The site on this target, a flavin reductase-like domain-containing protein from Pseudomonadota, poses a mixed chemical problem. Aromatic and aliphatic side chains on its strands lie among lysines and an arginine, so a binder must cover nonpolar surface while accommodating positive charge. The starting design is a 70-residue helical minibinder. All structures here are computed, and effects on binding are inferred from scoring those models rather than from measurement.

Target sequence: MIEVTEFKNAMSLLTSAVNVVTTVGSSGRYGFTASAVCSVTDTPPTLLVCMNKASNSHVHFVENKILSVNVLKAHHQHISKAFASKMSPEERFECGEWTELETGSPVLEDALVSFDCQIDQIQEVGTHTIFICHIKAIQQSEHDKSLVYFNRAYHHVGQSETT

Starting binder sequence: SKEEMLEYIEESQDFMLEFMEEFGGKVSQDEMYELAEELAEEYLEEIGDEEEAEEVLEDLMVFVYFAYNN

A model of the two together, with the target as the first chain:
Amino acid sequence: MIEVTEFKNAMSLLTSAVNVVTTVGSSGRYGFTASAVCSVTDTPPTLLVCMNKASNSHVHFVENKILSVNVLKAHHQHISKAFASKMSPEERFECGEWTELETGSPVLEDALVSFDCQIDQIQEVGTHTIFICHIKAIQQSEHDKSLVYFNRAYHHVGQSETT
Amino acid sequence: SKEEMLEYIEESQDFMLEFMEEFGGKVSQDEMYELAEELAEEYLEEIGDEEEAEEVLEDLMVFVYFAYNN
């Protein structure tokens, strides 16, 4: 049996890109910080997102059936913190500049890249839900350092855009 | 000092993981946020630097968040 501390310590060494995942519905905009995002297949273009069922936003993702994955740049660390905090949805979204593509889900204007998605399948696994999502639109901004989480801390990977 | 803050954060993260394990992993994210607030308040009382204490709180809350949501 793997103990909780052993599992959490080991998983902290799995370096991950940091994202903000968003949705919108009749009651407004919602979002959360996520590192459990993975490409699945390109036929059709598909990604997955894992989300804790205990999140207050969880019901909105399930009901809205749309989401955007906003891959963060190094200078977006404050946005990552906001969407991982106890701030209200309104306060979280004030930390960035948002637009939309096809689904209406909020898209961070200067994200490294954003994937605007329709949720296709919803799978429950223990404490989490896996959203399997078809990508409907992509927006990319200037190349820059990416934001990652590794060994209990944020790190910056890559180089700023140069000529 | 920045060095004292960083050391306190690391020690606090270790303490929080041991706390989670001691209760069989049944401590909620909200309960761990409360612990993060207590640890940051202790830092403020001992060191007296409000900006550093707020940074301690932010780092510990982010740590808790990733521990529960990854």

Mutations are always in the binder. Each mutant is built on and compared with the reference, the best design up to that point.

## Mutant 1

L17V with A67Y gives a better predicted binder and becomes the reference. Binder Y67, in helix 3, keeps the alanine's backbone hydrogen bond to target K8 and adds packing against it, plausibly because a ring suits the lysine's aliphatic stem. Binder V17, in helix 1, remains peripheral. Their contributions are not separated.

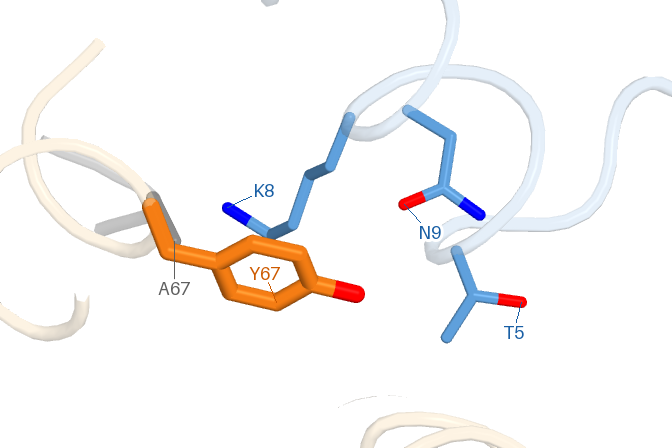
A67Y beside target T5, K8 and N9, with the old side chain gray, the new one orange and target residues blue. These views use one predicted model apiece and draw its polar contacts as dashes; only those that persist from model to model count as bonds in the text.

## Mutant 2

The combination Q13Y, E21S and V62F is inferior by the score. Binder Y13 loses the glutamine's hydrogen bond to the target R152 backbone, while S21 still meets target T5. Binder F62 reaches target T33 and A84, but binder F66 loses contact with target T33 and Y154, suggesting that the two rings compete for space.

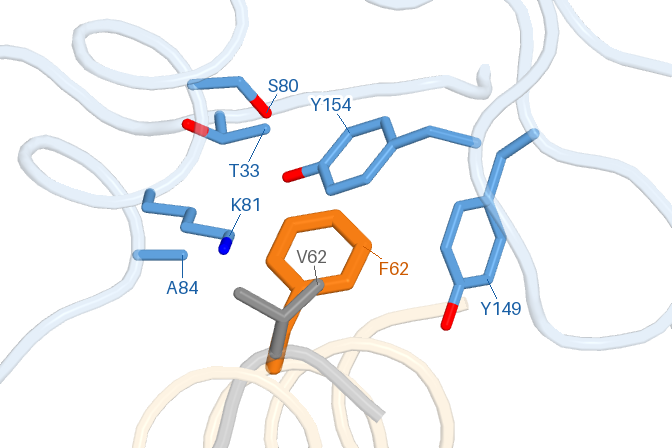
V62F with target T33, K81, A84, Y149 and Y154.

## Mutant 3

E58S, Y65S and N69Q together are superior by the score and are carried forward. The serines give up a salt bridge to target K81 and a hydrogen bond to the target T33 backbone. Binder Q69, in the terminal loop, trades a hydrogen bond with target N52 for packing on target F7 and a backbone hydrogen bond to target H128. Binder M20 and F66 also find new contacts, so the gain may reflect a resettled interface.

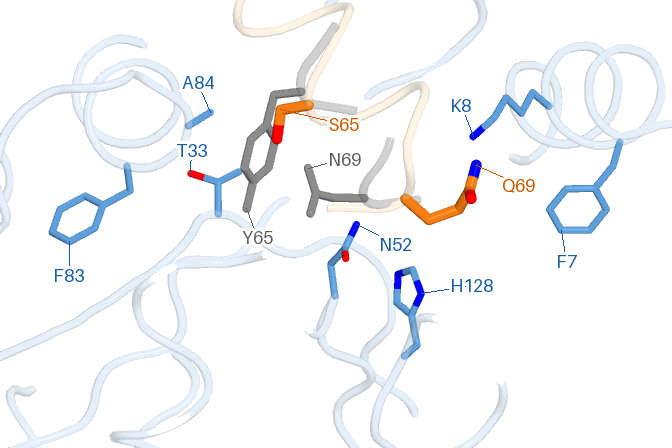
N69Q and Y65S with target F7, T33, N52, A84 and H128.

## Mutant 4

M20V with F66L yields a far poorer predicted binder. Binder F66 spans target V18, T33, S35 and Y149, whereas leucine reaches only T33 and Y149. The shorter V20 also loses target K8. Reduced nonpolar coverage at either position could be responsible.

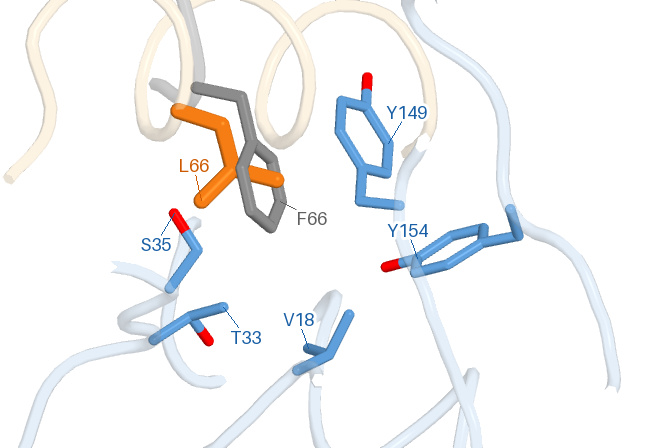
F66L with target V18, T33, S35 and Y149.

## Mutant 5

K2E with N70I is inferior by the score. Binder position 2 has no steady target contact either way. Binder N70 hydrogen-bonds with target S35 and N52, while isoleucine lies elsewhere, against target F7, K8 and M11. The new packing apparently fails to replace that polar anchor.

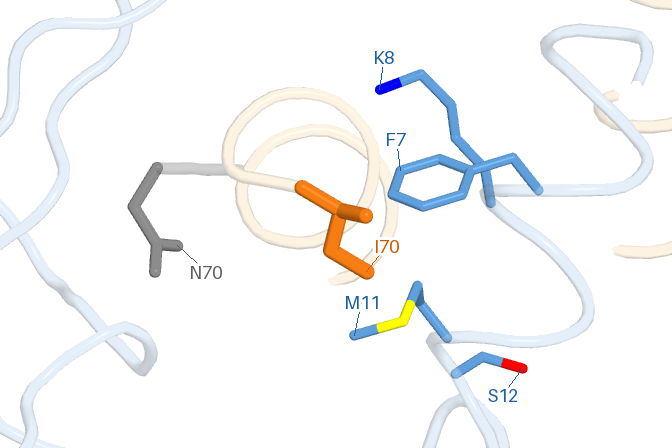
N70I near target F7, K8 and M11, with the old binder overlaid on the new pose.

## Mutant 6

V17F alone is far inferior by the score. The ring packs on target K8, N9 and R152, where valine makes little contact. However, binder M20 loses target T5 and K8, and binder Y67 loses a hydrogen bond to target N9. The added bulk probably displaces useful neighbors.

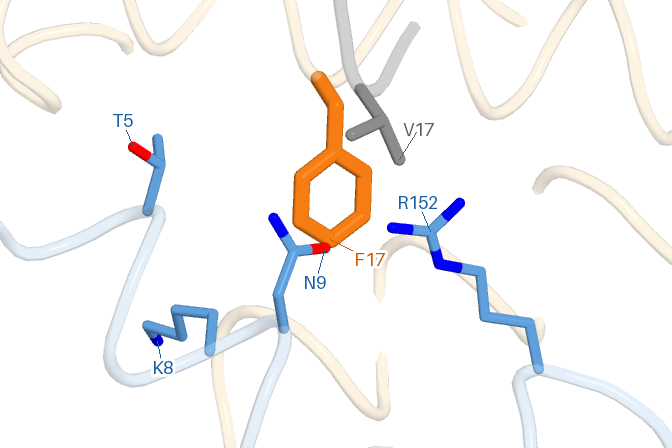
V17F with target T5, K8, N9 and R152.

## Mutant 7

Pairing D14Y with F66L makes a much poorer predicted binder. Binder Y14 forfeits the aspartate's salt bridge to target R152, and L66 again misses target V18 and S35. A second large drop with F66L casts suspicion on the leucine, although the lost ion pair may also matter.

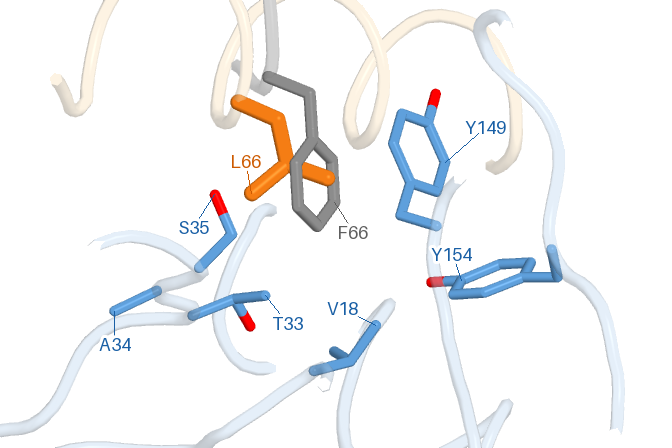
F66L with target V18, T33, A34, S35 and Y149.

## Mutant 8

With E21N, F63W and Y68Q, the design is markedly inferior by the score. Binder N21 hydrogen-bonds to target T5 instead of N9, and W63 still packs on target R152. Binder Q68 gains a hydrogen bond to target K8 but loses its backbone bond to target N52. Binder Q13 and Y67 each lose a hydrogen bond too, so no single cause stands out.

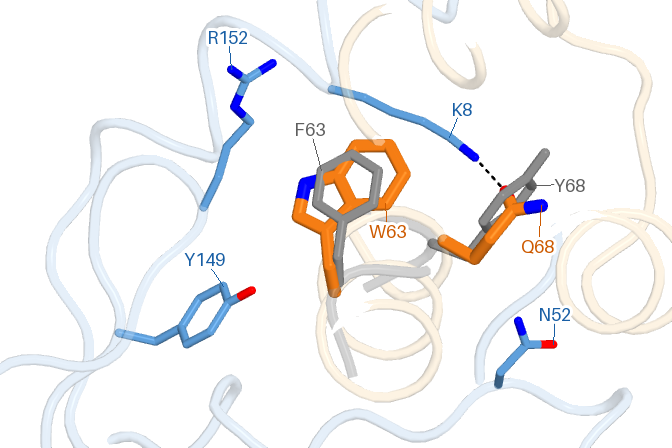
Y68Q and F63W with target K8, N52, Y149 and R152.

## Mutant 9

Q13K produces a better predicted binder, the new reference. Binder K13 hydrogen-bonds to the target R152 backbone as glutamine does, and binder D59 and Y67 each lose a polar contact. An ammonium group is a good partner for a backbone carbonyl, but the contacts do not explain the gain.

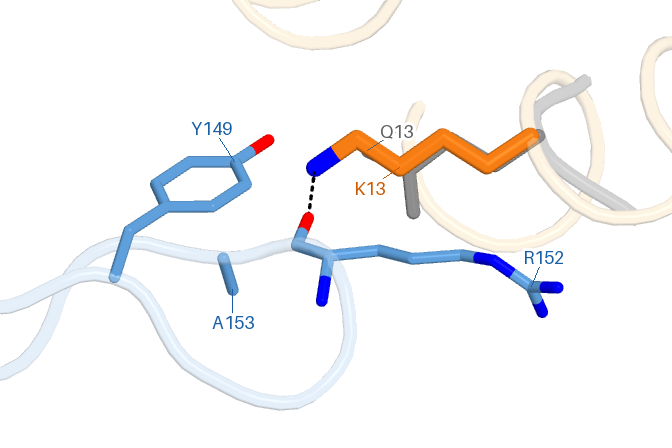
Q13K with target Y149, R152 and A153.

## Mutant 10

M20K with E37D is far inferior by the score. Binder D37, in helix 2, forms a salt bridge with target K86, but K20 loses even methionine's light contact with target T5 and K8. Binder N70 also stops packing on target T33 and A34. Repulsion between binder K20 and target K8 may contribute.

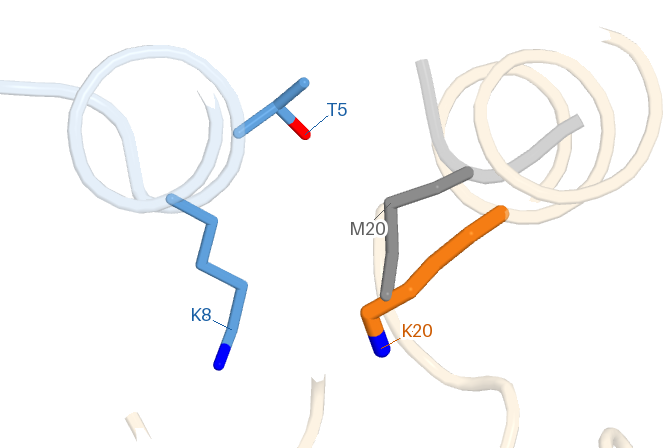
M20K with target T5 and K8.

## Mutant 11

D59T is essentially unchanged by the score and is not kept. Binder D59 has no steady target contact in this reference, and threonine only grazes target K81, consistent with a tolerant edge position.

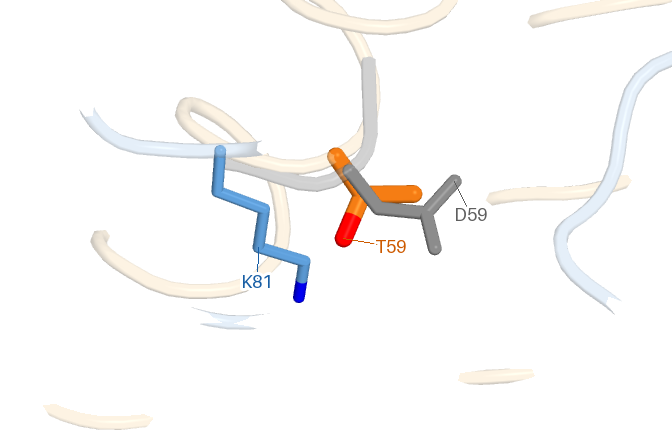
D59T beside target K81.

## Mutant 12

M5I, Y68F and N70V give a poorer predicted binder. Binder position 5 stays off the interface, and F68 retains the backbone hydrogen bond to target N52. Like isoleucine, binder V70 abandons target S35 and N52 for target K8 and M11, which again implicates the loss of asparagine.

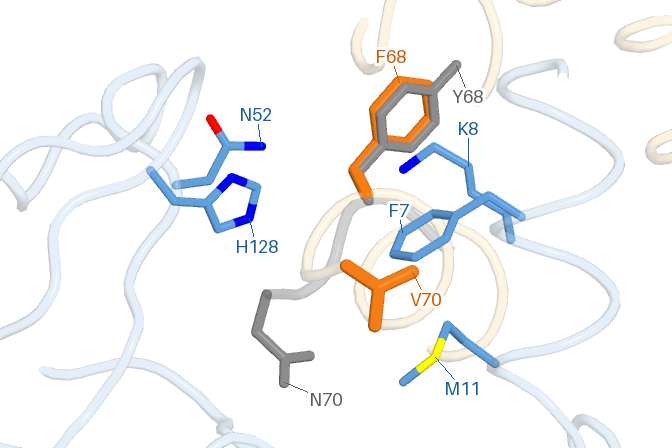
N70V and Y68F near target K8, M11 and N52, with the old binder overlaid on the new pose.

## Mutant 13

E21D with D59T scores about level with the reference, which stays in place. Binder D21 still packs on target T5 but loses the hydrogen bond to target N9, while T59 gains one to target K81. These changes may be minor or may cancel.

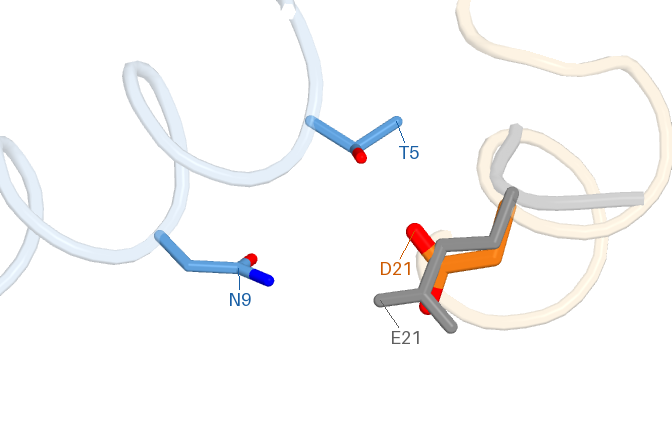
E21D with target T5 and N9.

## Mutant 14

Q29N with F63A results in a far poorer predicted binder. Binder N29 loses only a marginal contact with target N52. Alanine, however, removes the packing of binder F63 on target R152, whose flat guanidinium group suits an aromatic partner, and binder N70 loses contacts with target T33 and N52. The missing ring is the likelier cause.

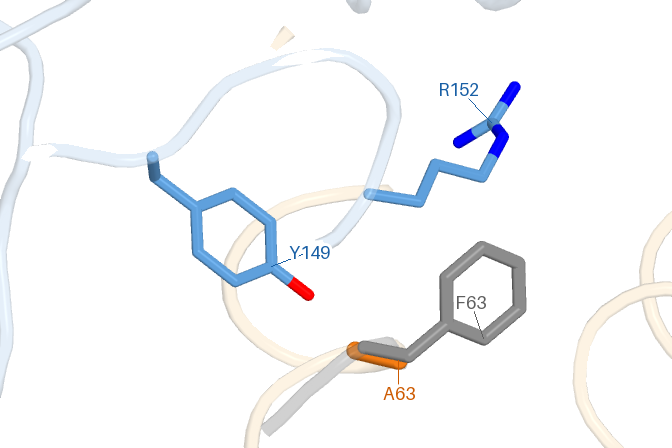
F63A with target Y149 and R152.

## Mutant 15

V62A is superior by the score and is adopted. Binder A62 keeps target Y154 but gives up target K81 and Y149. Meanwhile binder S58 and D59 engage target K81, and binder Y33 hydrogen-bonds to the target A84 backbone. A small side chain may let the helix seat better, consistent with the crowding suspected for V62F.

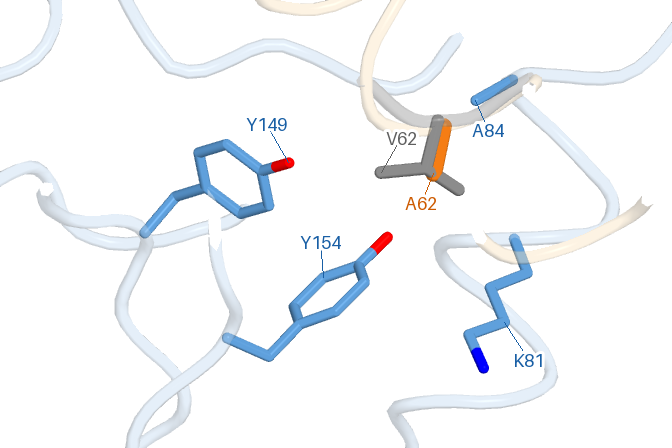
V62A with target K81, A84, Y149 and Y154.

## Mutant 16

Y33R with M61Y is a better predicted binder and replaces the reference. Binder R33 preserves the hydrogen bond to the target A84 backbone, despite bringing like charge near target K86. Binder Y61 packs on target S85 and K86, as methionine does. The ring may cover this loop more fully, but the similar contacts leave the gain unexplained.

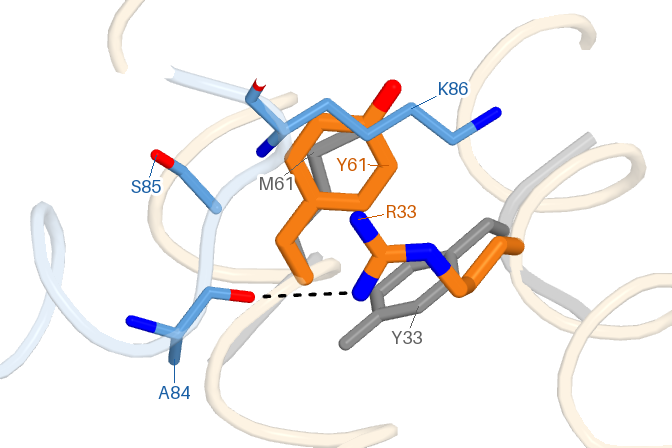
M61Y and Y33R with target A84, S85 and K86.

## Mutant 17

M20T, Y61D and F66Y together are far inferior by the score. Binder T20 loses target K8, and D61 hardly reaches the loop that tyrosine covers. Binder Y66 keeps most of phenylalanine's contacts but loses target Y154, and its hydroxyl may be costly to bury. Any of the three could account for the drop.

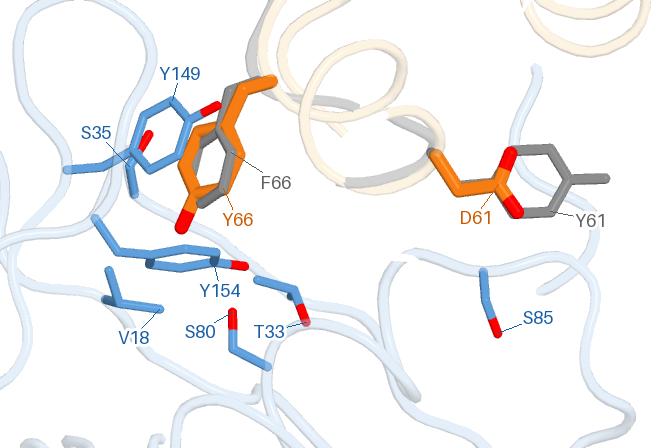
F66Y and Y61D with target V18, T33, S35, S85, Y149 and Y154.

## The final design and the target's preferences

Mutant 16 is the best design overall, a far better predicted binder than the start, with a confidently modelled interface. It carries Q13K, L17V, Y33R, E58S, M61Y, V62A, Y65S, A67Y and N69Q.

Final binder sequence: SKEEMLEYIEESKDFMVEFMEEFGGKVSQDEMRELAEELAEEYLEEIGDEEEAEEVLSDLYAFVSFYYQN

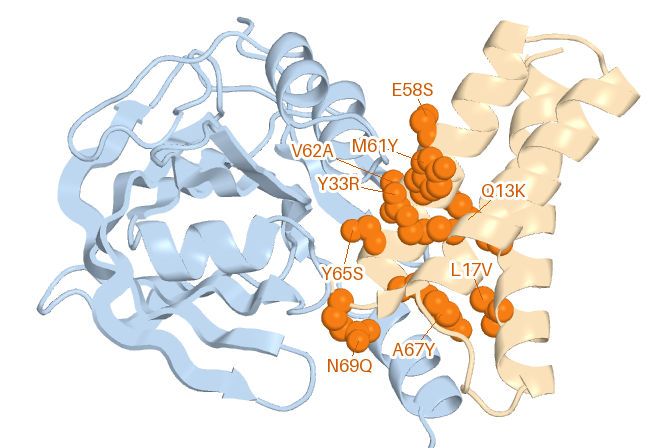
The final complex, with the target pale blue, the binder pale orange and side chains that differ from the start as orange spheres.

The predictions favor an interface built around binder F66, on target V18, T33, S35, Y149 and Y154. Binder F63 packs on target R152, M20 on target K8, and N70 hydrogen-bonds to target T33, S35 and N52. Every replacement at these four binder positions accompanies a decline, although none is tested alone.

Single mutations give the clearest guidance: lysine at binder position 13, alanine at 62, and valine rather than phenylalanine at 17. In combinations, the models also favor tyrosines at binder 61 and 67 against target lysines, arginine at 33, serines at 58 and 65, and glutamine at 69. Acidic binder residues 37, 55 and 59 pair with target K86 and K81, though the charge at 59 appears dispensable in earlier references. The predictions argue against bulky rings at binder 17 and 62, short or charged side chains at 20, any change of size at 63 or 66, and a hydrophobic residue at 70.